# Mutating a minibinder against an Arthrobacter DUF6966 protein

The target was a DUF6966 domain-containing protein from Arthrobacter.

Target sequence: MTSRMAQRAADLAMLLGRYGYESEERYFKSVRASLARAEGDPDALKDVSRSILSAYRGMGSLNDLVIMADGQVDMSANDELTLLLRQLRTTAIELATGGPLR

Starting binder sequence: MTREEILERLRRFLEAAEAGGPREALRVFREFRRFYDEISDEDLAGDAEIQDAIDAIFRRRYEVLAELQ

The predicted pose of the binder on its target:
């Protein structure tokens, strides 16, 4: 569960770094590091998950990202971004709210 | 809010974003963002149809932004 979430964060960092979104790349690298530190600690994993979810809300949040290449909206990159953000969000919600078994 | 109420609102947002011009679509997306912030994490987690509807609205936003270039 957490390794899958860490992989999605790594995928997001790689995608965003490739297109020059360095601040967002750094954010997702920090998410991956936070997940590694929280490994084996359920309360810490919930805290990291809630922090991730807070980044999806409000103005200027992750949901507001648009990947531009050569001055144009890159549709395939934004489709990949949407998929990765959905996957990370879904896992974070499961960890923050107690998961499917509960 | 009930699942059906959430889905109806999301479908209306997508329809509105598709019906108008780019400026109206951008206004719709701001209203959608406020609504998104009201949906609980629990409601988001449990429903693939809600997630699919949300993703469709964000995909429409990328299309509109591409048109405005």
């Amino acid at each position: 569960m957490t390794s899958r979430m860490a992989q999605r964060a790594a995928d997001l960092a790689m995608l965003l770094g490739r297109y020059g979104y360095e601040s967002e790349e750094r954010y997702f690298k920090s998410v991956r590091a936070s997940l590694a530190r929280a490994e084996g600690d359920p309360d810490a994993l919930k805290d990291v998950s809630r922090s991730i979810l807070s980044a999806y809300r409000g103005m200027g949040s992750l949901n507001d990202l648009v990947i531009m290449a050569d001055g144009q909206v890159d549709m395939s990159a934004n489709d990949e971004l949407t998929l990765l953000l959905r996957q990370l969000r879904t896992t974070a919600i499961e960890l923050a709210t107690g998961g499917p078994l509960r | 809010m009930t699942r059906e109420e959430i889905l109806e609102r999301l479908r209306r947002f997508l329809e509105a974003a598709e019906a108008g011009g780019p400026r109206e679509a951008l206004r719709v997306f701001r209203e959608f963002r406020r609504f998104y912030d009201e949906i609980s994490d629990e409601d988001l987690a449990g429903d693939a149809e809600i997630q699919d509807a949300i993703d469709a609205i964000f995909r429409r936003r990328y299309e509109v932004l591409a048109e405005l270039q």

All structures and binding changes described here were computational predictions, not laboratory observations.

## Trial 1: Asp37Ser/Asp41Glu/Ala66Glu

In the starting binder, Asp37 lay against target Arg57 and hydrogen-bonded to the backbone of neighboring Gly58. Binder Asp41 formed a salt bridge with that arginine and touched target Ile93, while binder Ala66 rested on target Val73.

These mutations seemed to leave predicted affinity far lower, and the starting design remained the running best. The variant could not be placed reliably on the target. A charge beside valine or altered geometry around the arginine might have been responsible.

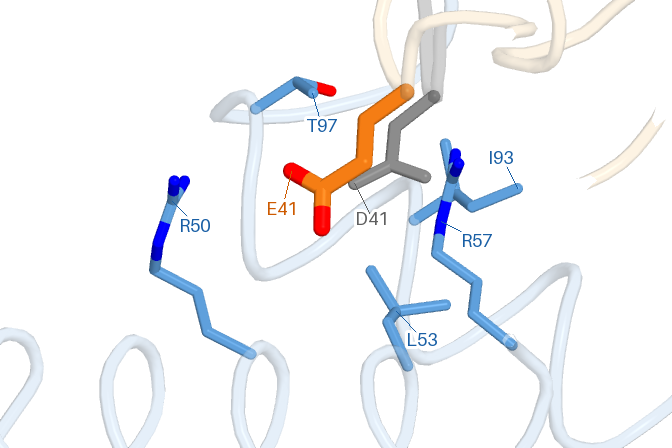
Asp41Glu near target Leu53, Arg57 and Ile93, with the old side chain gray, the new one orange and target residues blue. Each close-up shows one of several predicted models, with close polar atoms joined by dashes; only those that persist from model to model count as bonds in the text.

## Trial 2: Phe58Gln

Phe58, in the binder's third helix, pressed its ring against target Asn63. Once Phe58Gln was made, the binder was predicted to grip far more tightly, and it became the running best.

Gln58 hydrogen-bonded to the backbone of target Asn63. Binder Arg61 also gained hydrogen bonds to the target backbone at Asn63 and Asp64, and binder Tyr36 settled against target Tyr56. Exposed backbone offers polar groups that an amide can satisfy and a phenyl ring cannot. Removing the ring may also have let neighboring residues approach.

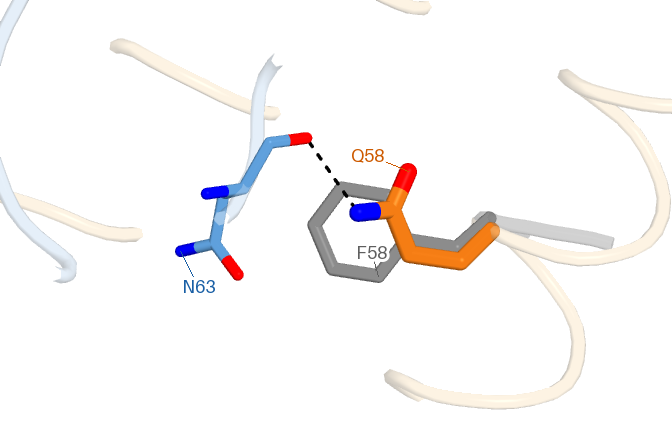
Phe58Gln beside target Asn63.

## Trial 3: Glu42Ala/Tyr62Phe/Gln69Asn

Binder Glu42, in a loop, touched target Thr97. Tyr62, in the binder's third helix, sat against target Val66, Met75 and Asn78, and the binder's terminal Gln69 met target Val73. The predicted call was little change in binding, and the mutations were not kept.

Phe62 retained the tyrosine's packing partners, suggesting that the hydroxyl was dispensable. Ala42 only grazed target Thr97, while Asn69 touched target Gln72 and hydrogen-bonded to the backbone of target Gly71. Small gains and losses may have cancelled.

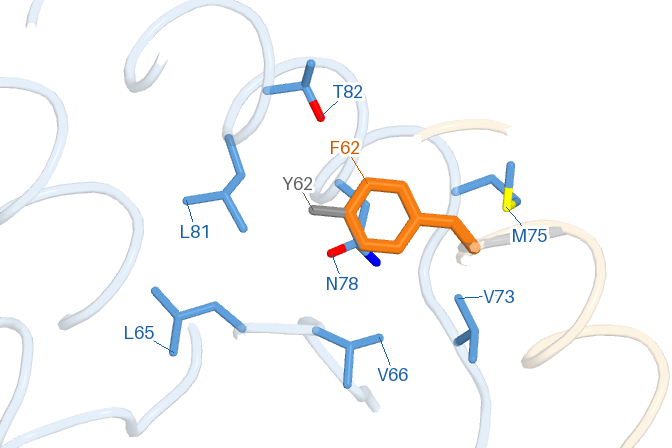
Tyr62Phe among target Val66, Met75 and Asn78.

## Trial 4: Gln51Glu

Gln51, in the binder's third helix, leaned on target Arg86 and hydrogen-bonded to target Arg89. Gln51Glu appeared to leave computed affinity about where it was, so the running best stood.

Glu51 turned the hydrogen bond into a salt bridge, while binder Arg61 lost its bond to the backbone of target Asp64. Pairing charges requires them to shed some water, which may explain why the salt bridge brought no clear benefit.

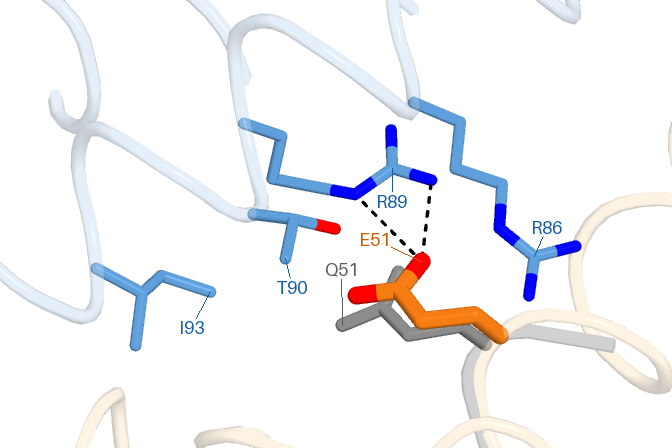
Gln51Glu beside target Arg86 and Arg89.

## Trial 5: Glu38Val/Ala48Val/Leu65Arg

Binder Glu38, in the second helix, scarcely reached target Arg57. In the third helix, binder Ala48 brushed target Arg86, and binder Leu65 lay against target Val66. With these mutations, the binder was expected to hold about as tightly as the running best, which was retained.

Both valines stayed peripheral, and binder Tyr62 gained a hydrogen bond to target Thr82. Arg65 still touched target Val66, plausibly because the hydrocarbon stem of arginine can stand in for leucine.

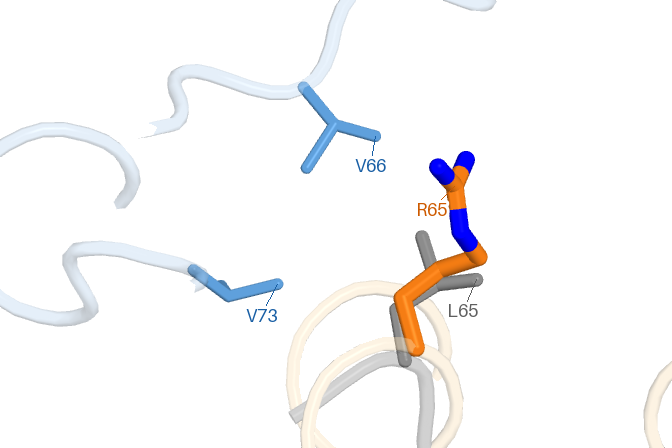
Leu65Arg near target Val66 and Val73.

## Trial 6: Tyr36Ile/Ile39Ala/Arg61Pro

Tyr36, in the binder's second helix, rested on target Tyr56 and Arg57. Both it and binder Ile39, in the following loop, hydrogen-bonded to that arginine through their backbones. Binder Arg61 bonded to the target backbone from Asn63 to Leu65.

The prediction was greatly reduced binding, and the variant was discarded. No dependable bound structure emerged. Proline could have disrupted the third helix and could not replace arginine's hydrogen bonds, although the other mutations may also have contributed.

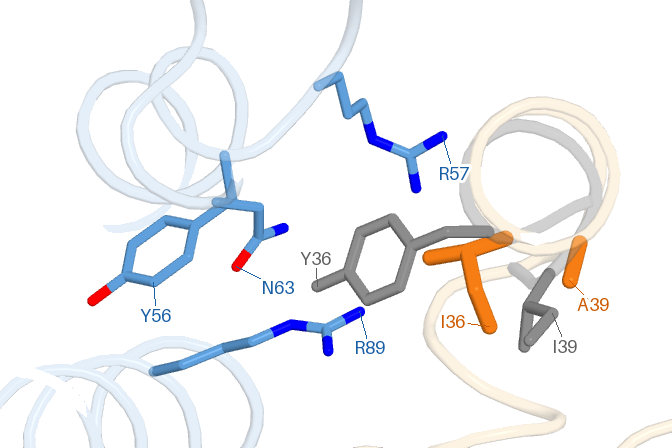
Tyr36Ile/Ile39Ala near target Tyr56 and Arg57.

## Trial 7: Arg33Glu/Asp37Ile/Glu42Tyr

Arg33, in the binder's second helix, touched target Met59 and formed a salt bridge with target Asp64. Binder Asp37 engaged target Arg57 and Gly58, and binder Glu42 met target Thr97. The combination seemed to leave modelled affinity far lower and was dropped.

The variant's placement was too uncertain to assign contacts. Glu33 may have repelled target Asp64, and Ile37 had no side-chain group for hydrogen bonding, but neither effect was tested alone.

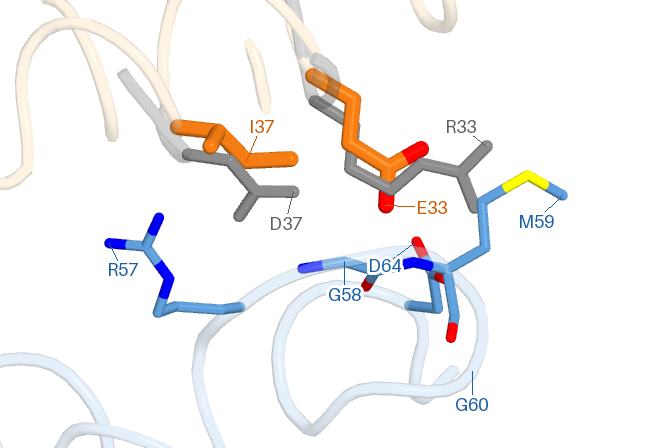
Arg33Glu/Asp37Ile near target Arg57, Gly58, Met59 and Asp64.

## Trial 8: Arg30Glu/Glu42Ala/Tyr62Phe

Arg30, in the binder's second helix, had no consistent target partner. Binder Glu42 still touched target Thr97, and binder Tyr62 still met target Val66, Met75 and Asn78. Once mutated, the binder was predicted to grip more tightly, and it became the running best.

Glu30 made no lasting contact, Ala42 nearly lost the threonine, and Phe62 preserved the ring's packing. Trial 3 had shared the last two mutations without benefit, so the difference lay in adding Arg30Glu or keeping Gln69. Less positive charge might suit this arginine-rich target surface, but direct contacts did not explain the gain.

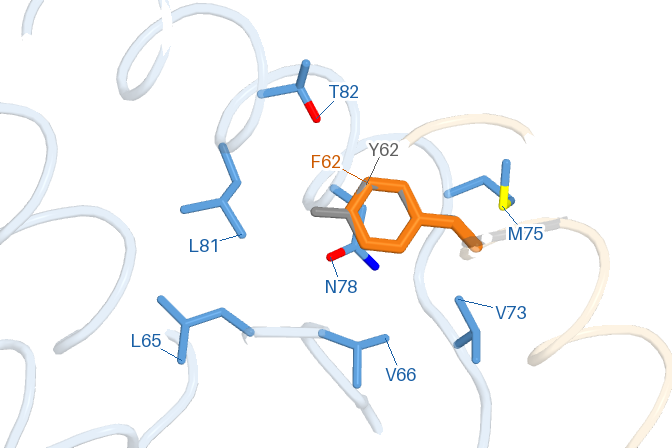
Tyr62Phe with target Val66, Met75, Asn78 and Thr82.

## Trial 9: Glu38Thr/Phe62Leu/Ala66Gly

Binder Glu38 only skimmed target Arg57, whereas binder Phe62 covered target Val66, Met75 and Asn78, and binder Ala66 touched target Val73. The predicted call was much weaker binding, and nothing was carried forward.

Thr38 stayed marginal, Leu62 reached the same partners as the ring, and Gly66 hardly met target Val73. Binder Arg61 lost its bonds to the target backbone at Asn63 and Leu65. Leucine may have filled the site less well, and glycine tends to loosen helices, so either could have unsettled nearby contacts.

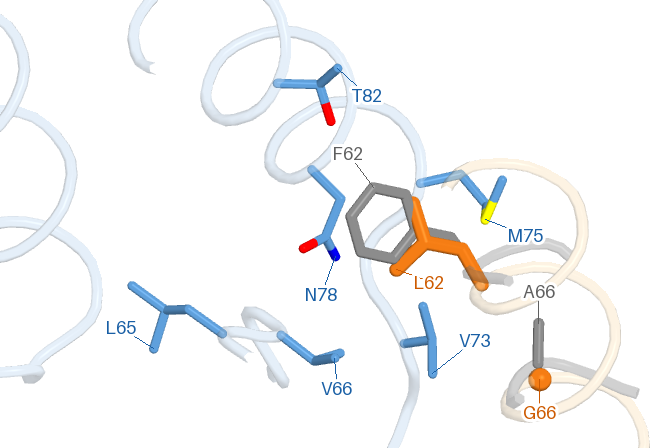
Phe62Leu/Ala66Gly near target Val66, Val73, Met75 and Asn78.

## Trial 10: Ala45Arg/Gln51Glu/Asp55Ala

Binder Ala45, in the loop, grazed target Ile93. In the third helix, binder Gln51 contacted target Arg86 and Arg89, while binder Asp55 formed salt bridges with both and touched target Thr82. These mutations appeared to leave predicted affinity higher, giving a new running best.

Arg45 stayed peripheral, Glu51 formed a salt bridge with target Arg89, and Ala55 merely brushed target Thr82. The backbone of binder Ala48 gained a hydrogen bond to target Arg86, and binder Ile54 met target Arg89. Gln51Glu alone had done little in trial 4. Removing the aspartate may have freed the arginines to settle differently, though no single mutation could be credited.

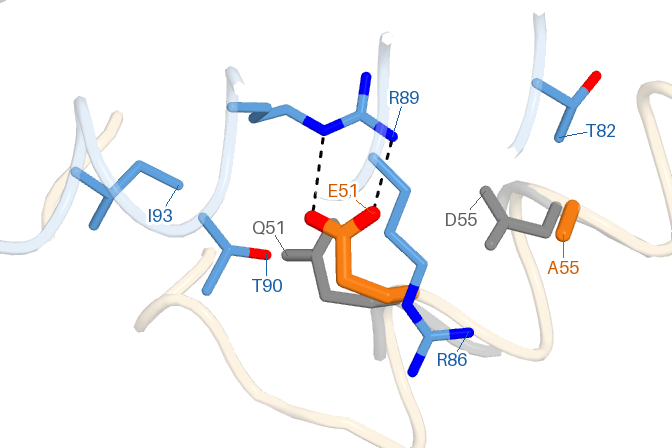
Gln51Glu/Asp55Ala beside target Thr82, Arg86 and Arg89.

## Trial 11: Gln69Asn

Binder Gln69 now hydrogen-bonded to the target backbone at Gly71 and Val73 and lay against target Gln72 and Val73. With Gln69Asn, the modelled grip was about as tight as that of the running best, which stayed in place.

The shorter Asn69 kept only the bond to target Gly71, suggesting that the lost contacts at the chain's end were worth little. This also pointed indirectly to Arg30Glu as the useful difference between trials 3 and 8.

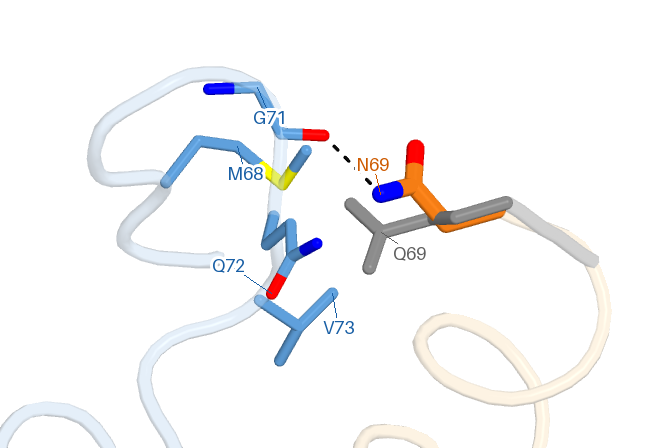
Gln69Asn near target Gly71, Gln72 and Val73.

## Trial 12: Arg12Glu/Ser40Pro/Gln69Asn

Arg12, in the binder's first helix, had no regular target contact. Binder Ser40, in the loop, just reached target Arg57, and binder Gln69 engaged target Gly71 through Val73. The prediction was sharply reduced binding, and the variant was set aside.

The binder shifted, and none of the new residues held a stable contact. The backbone bonds from binder Tyr36 to target Arg57 and from binder Ala48 to target Arg86 disappeared. Since Gln69Asn alone had been tolerated, proline distorting the loop was a plausible cause, although the charge reversal could not be excluded.

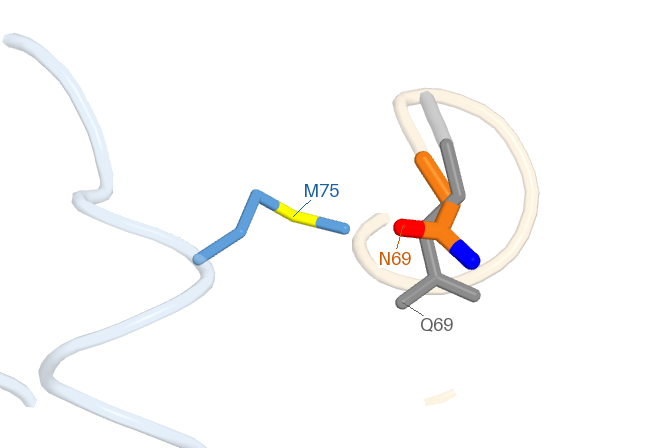
Gln69Asn and target Met75, with the earlier binder overlaid on the variant's pose.

## Trial 13: Ser40Tyr/Phe62Asn/Glu63Asn

Binder Ser40 and Glu63 lightly touched target Arg57 and Met75, respectively, while binder Phe62 sat against target Val66, Met75 and Asn78. The mutations seemed to leave computed affinity far lower, and the running best was unchanged.

No convincing bound arrangement was found. A small, polar asparagine was probably a poor substitute for a ring against valine and methionine. That reading agreed with trial 9, though both trials included other mutations.

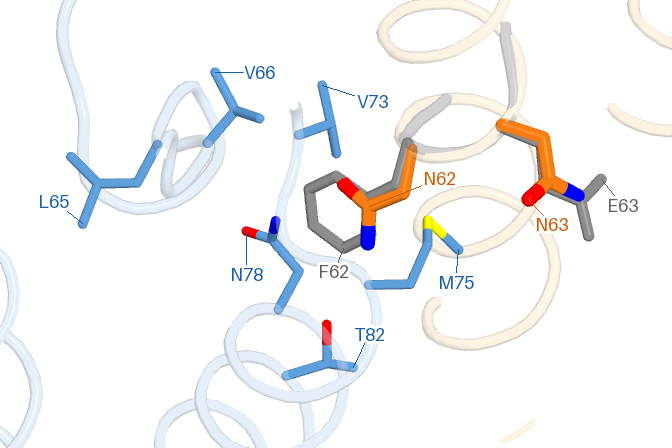
Phe62Asn/Glu63Asn near target Val66, Met75 and Asn78, with the variant overlaid on the earlier design's pose.

## Trial 14: Tyr36Trp/Asp37Arg/Ile39Asp

Binder Tyr36, Asp37 and Ile39 all held target Arg57 through their backbones. Tyr36 also touched target Tyr56 and hydrogen-bonded to target Arg89. Once these were mutated, the binder was expected to grip far more loosely than the running best, and it was not kept.

Trp36 lay against target Asn63 instead, Arg37 touched target Arg57 without hydrogen bonding, and Asp39 had no settled partner. A bulkier ring, a positive charge beside arginine and the loss of a hydrophobic loop residue could each have helped dismantle the backbone cradle.

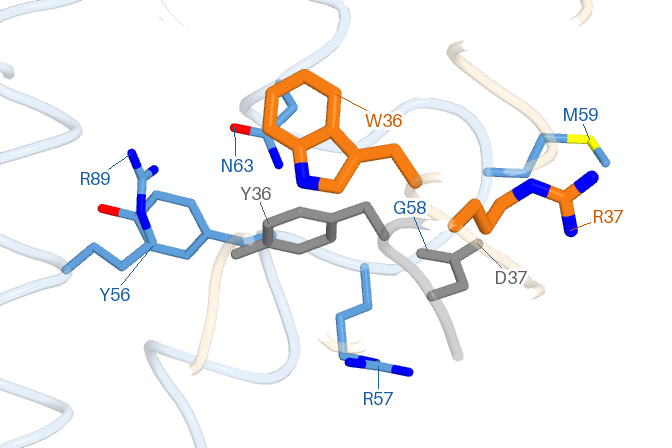
Tyr36Trp/Asp37Arg near target Tyr56, Arg57, Asn63 and Arg89.

## Trial 15: Tyr36Pro/Phe62Arg/Leu65Phe

Binder Tyr36 engaged target Tyr56, Arg57 and Arg89. Binder Phe62 and Leu65 shared target Val66, with the ring also reaching target Met75 and Asn78. The predicted call was a large loss of binding, so the running best remained.

The complex could not be modelled with confidence. Proline may have distorted the second helix, and Arg62 would have brought charge to a largely hydrophobic patch. The effect of Phe65 could not be separated from these.

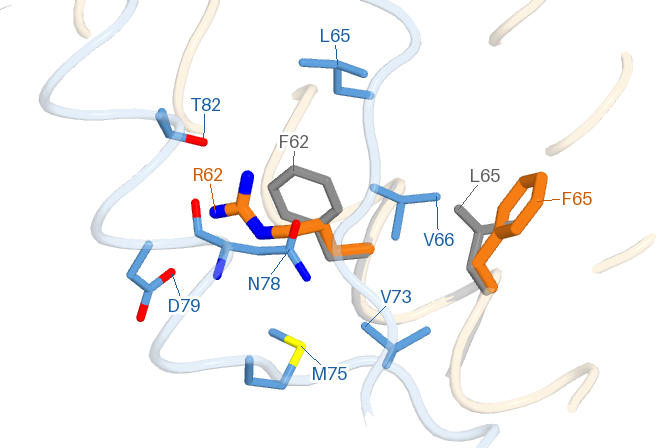
Phe62Arg/Leu65Phe near target Val66, Met75 and Asn78, with the variant overlaid on the earlier design's pose.

## Trial 16: Phe13Leu

Phe13, in the binder's first helix, made no persistent contact with the target. Phe13Leu appeared to leave predicted affinity about where it was and was not adopted. Leu13 likewise found no target partner, and the fold presumably tolerated one hydrophobic residue in place of another.

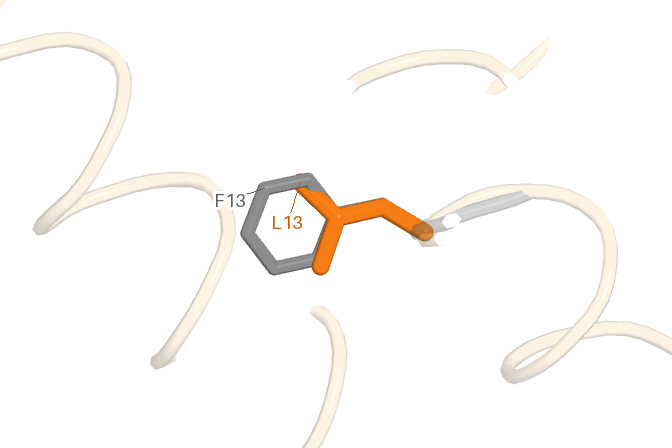
Phe13Leu, with no target residue close enough to be drawn.

## The final design and what the target wants

The best design overall came from trial 10 and carried Arg30Glu/Glu42Ala/Ala45Arg/Gln51Glu/Asp55Ala/Phe58Gln/Tyr62Phe. It was predicted to bind far better than the starting design, with a confidently modelled interface.

Final binder sequence: MTREEILERLRRFLEAAEAGGPREALRVFEEFRRFYDEISDADLRGDAEIEDAIAAIQRRRFEVLAELQ

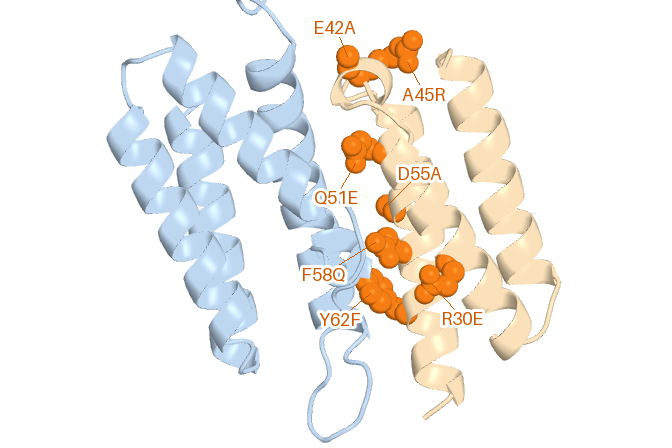
The final complex, with the target pale blue, the binder pale orange and side chains that differ from the start as orange spheres.

The predictions favored polar partners for the target backbone from Asn63 to Leu65, supplied by binder Gln58 and Arg61. Phe58Gln was the only gain traced to a single mutation. Nearby, they favored an aromatic ring at binder position 62 against target Val66, Met75 and Asn78, with binder Ala66 against target Val73.

Around target Arg57, the favored designs kept the backbone cradle of binder Tyr36, Asp37 and Ile39, plus the charge of binder Asp41. Target Arg86 and Arg89 paired with acidic binder Asp52 and Glu51, while alanine sufficed at binder position 55. Glutamate at binder position 30 may have helped from a distance, and binder positions 13, 38, 48, 65 and 69 tolerated some change.

The predictions disfavored variants that put proline at binder positions 36, 40 or 61, removed the ring at 62, replaced Ala66 or Asp37, or reversed the charge of Arg33. Each of these mutations came with others, so the warnings applied most firmly to the combinations tried.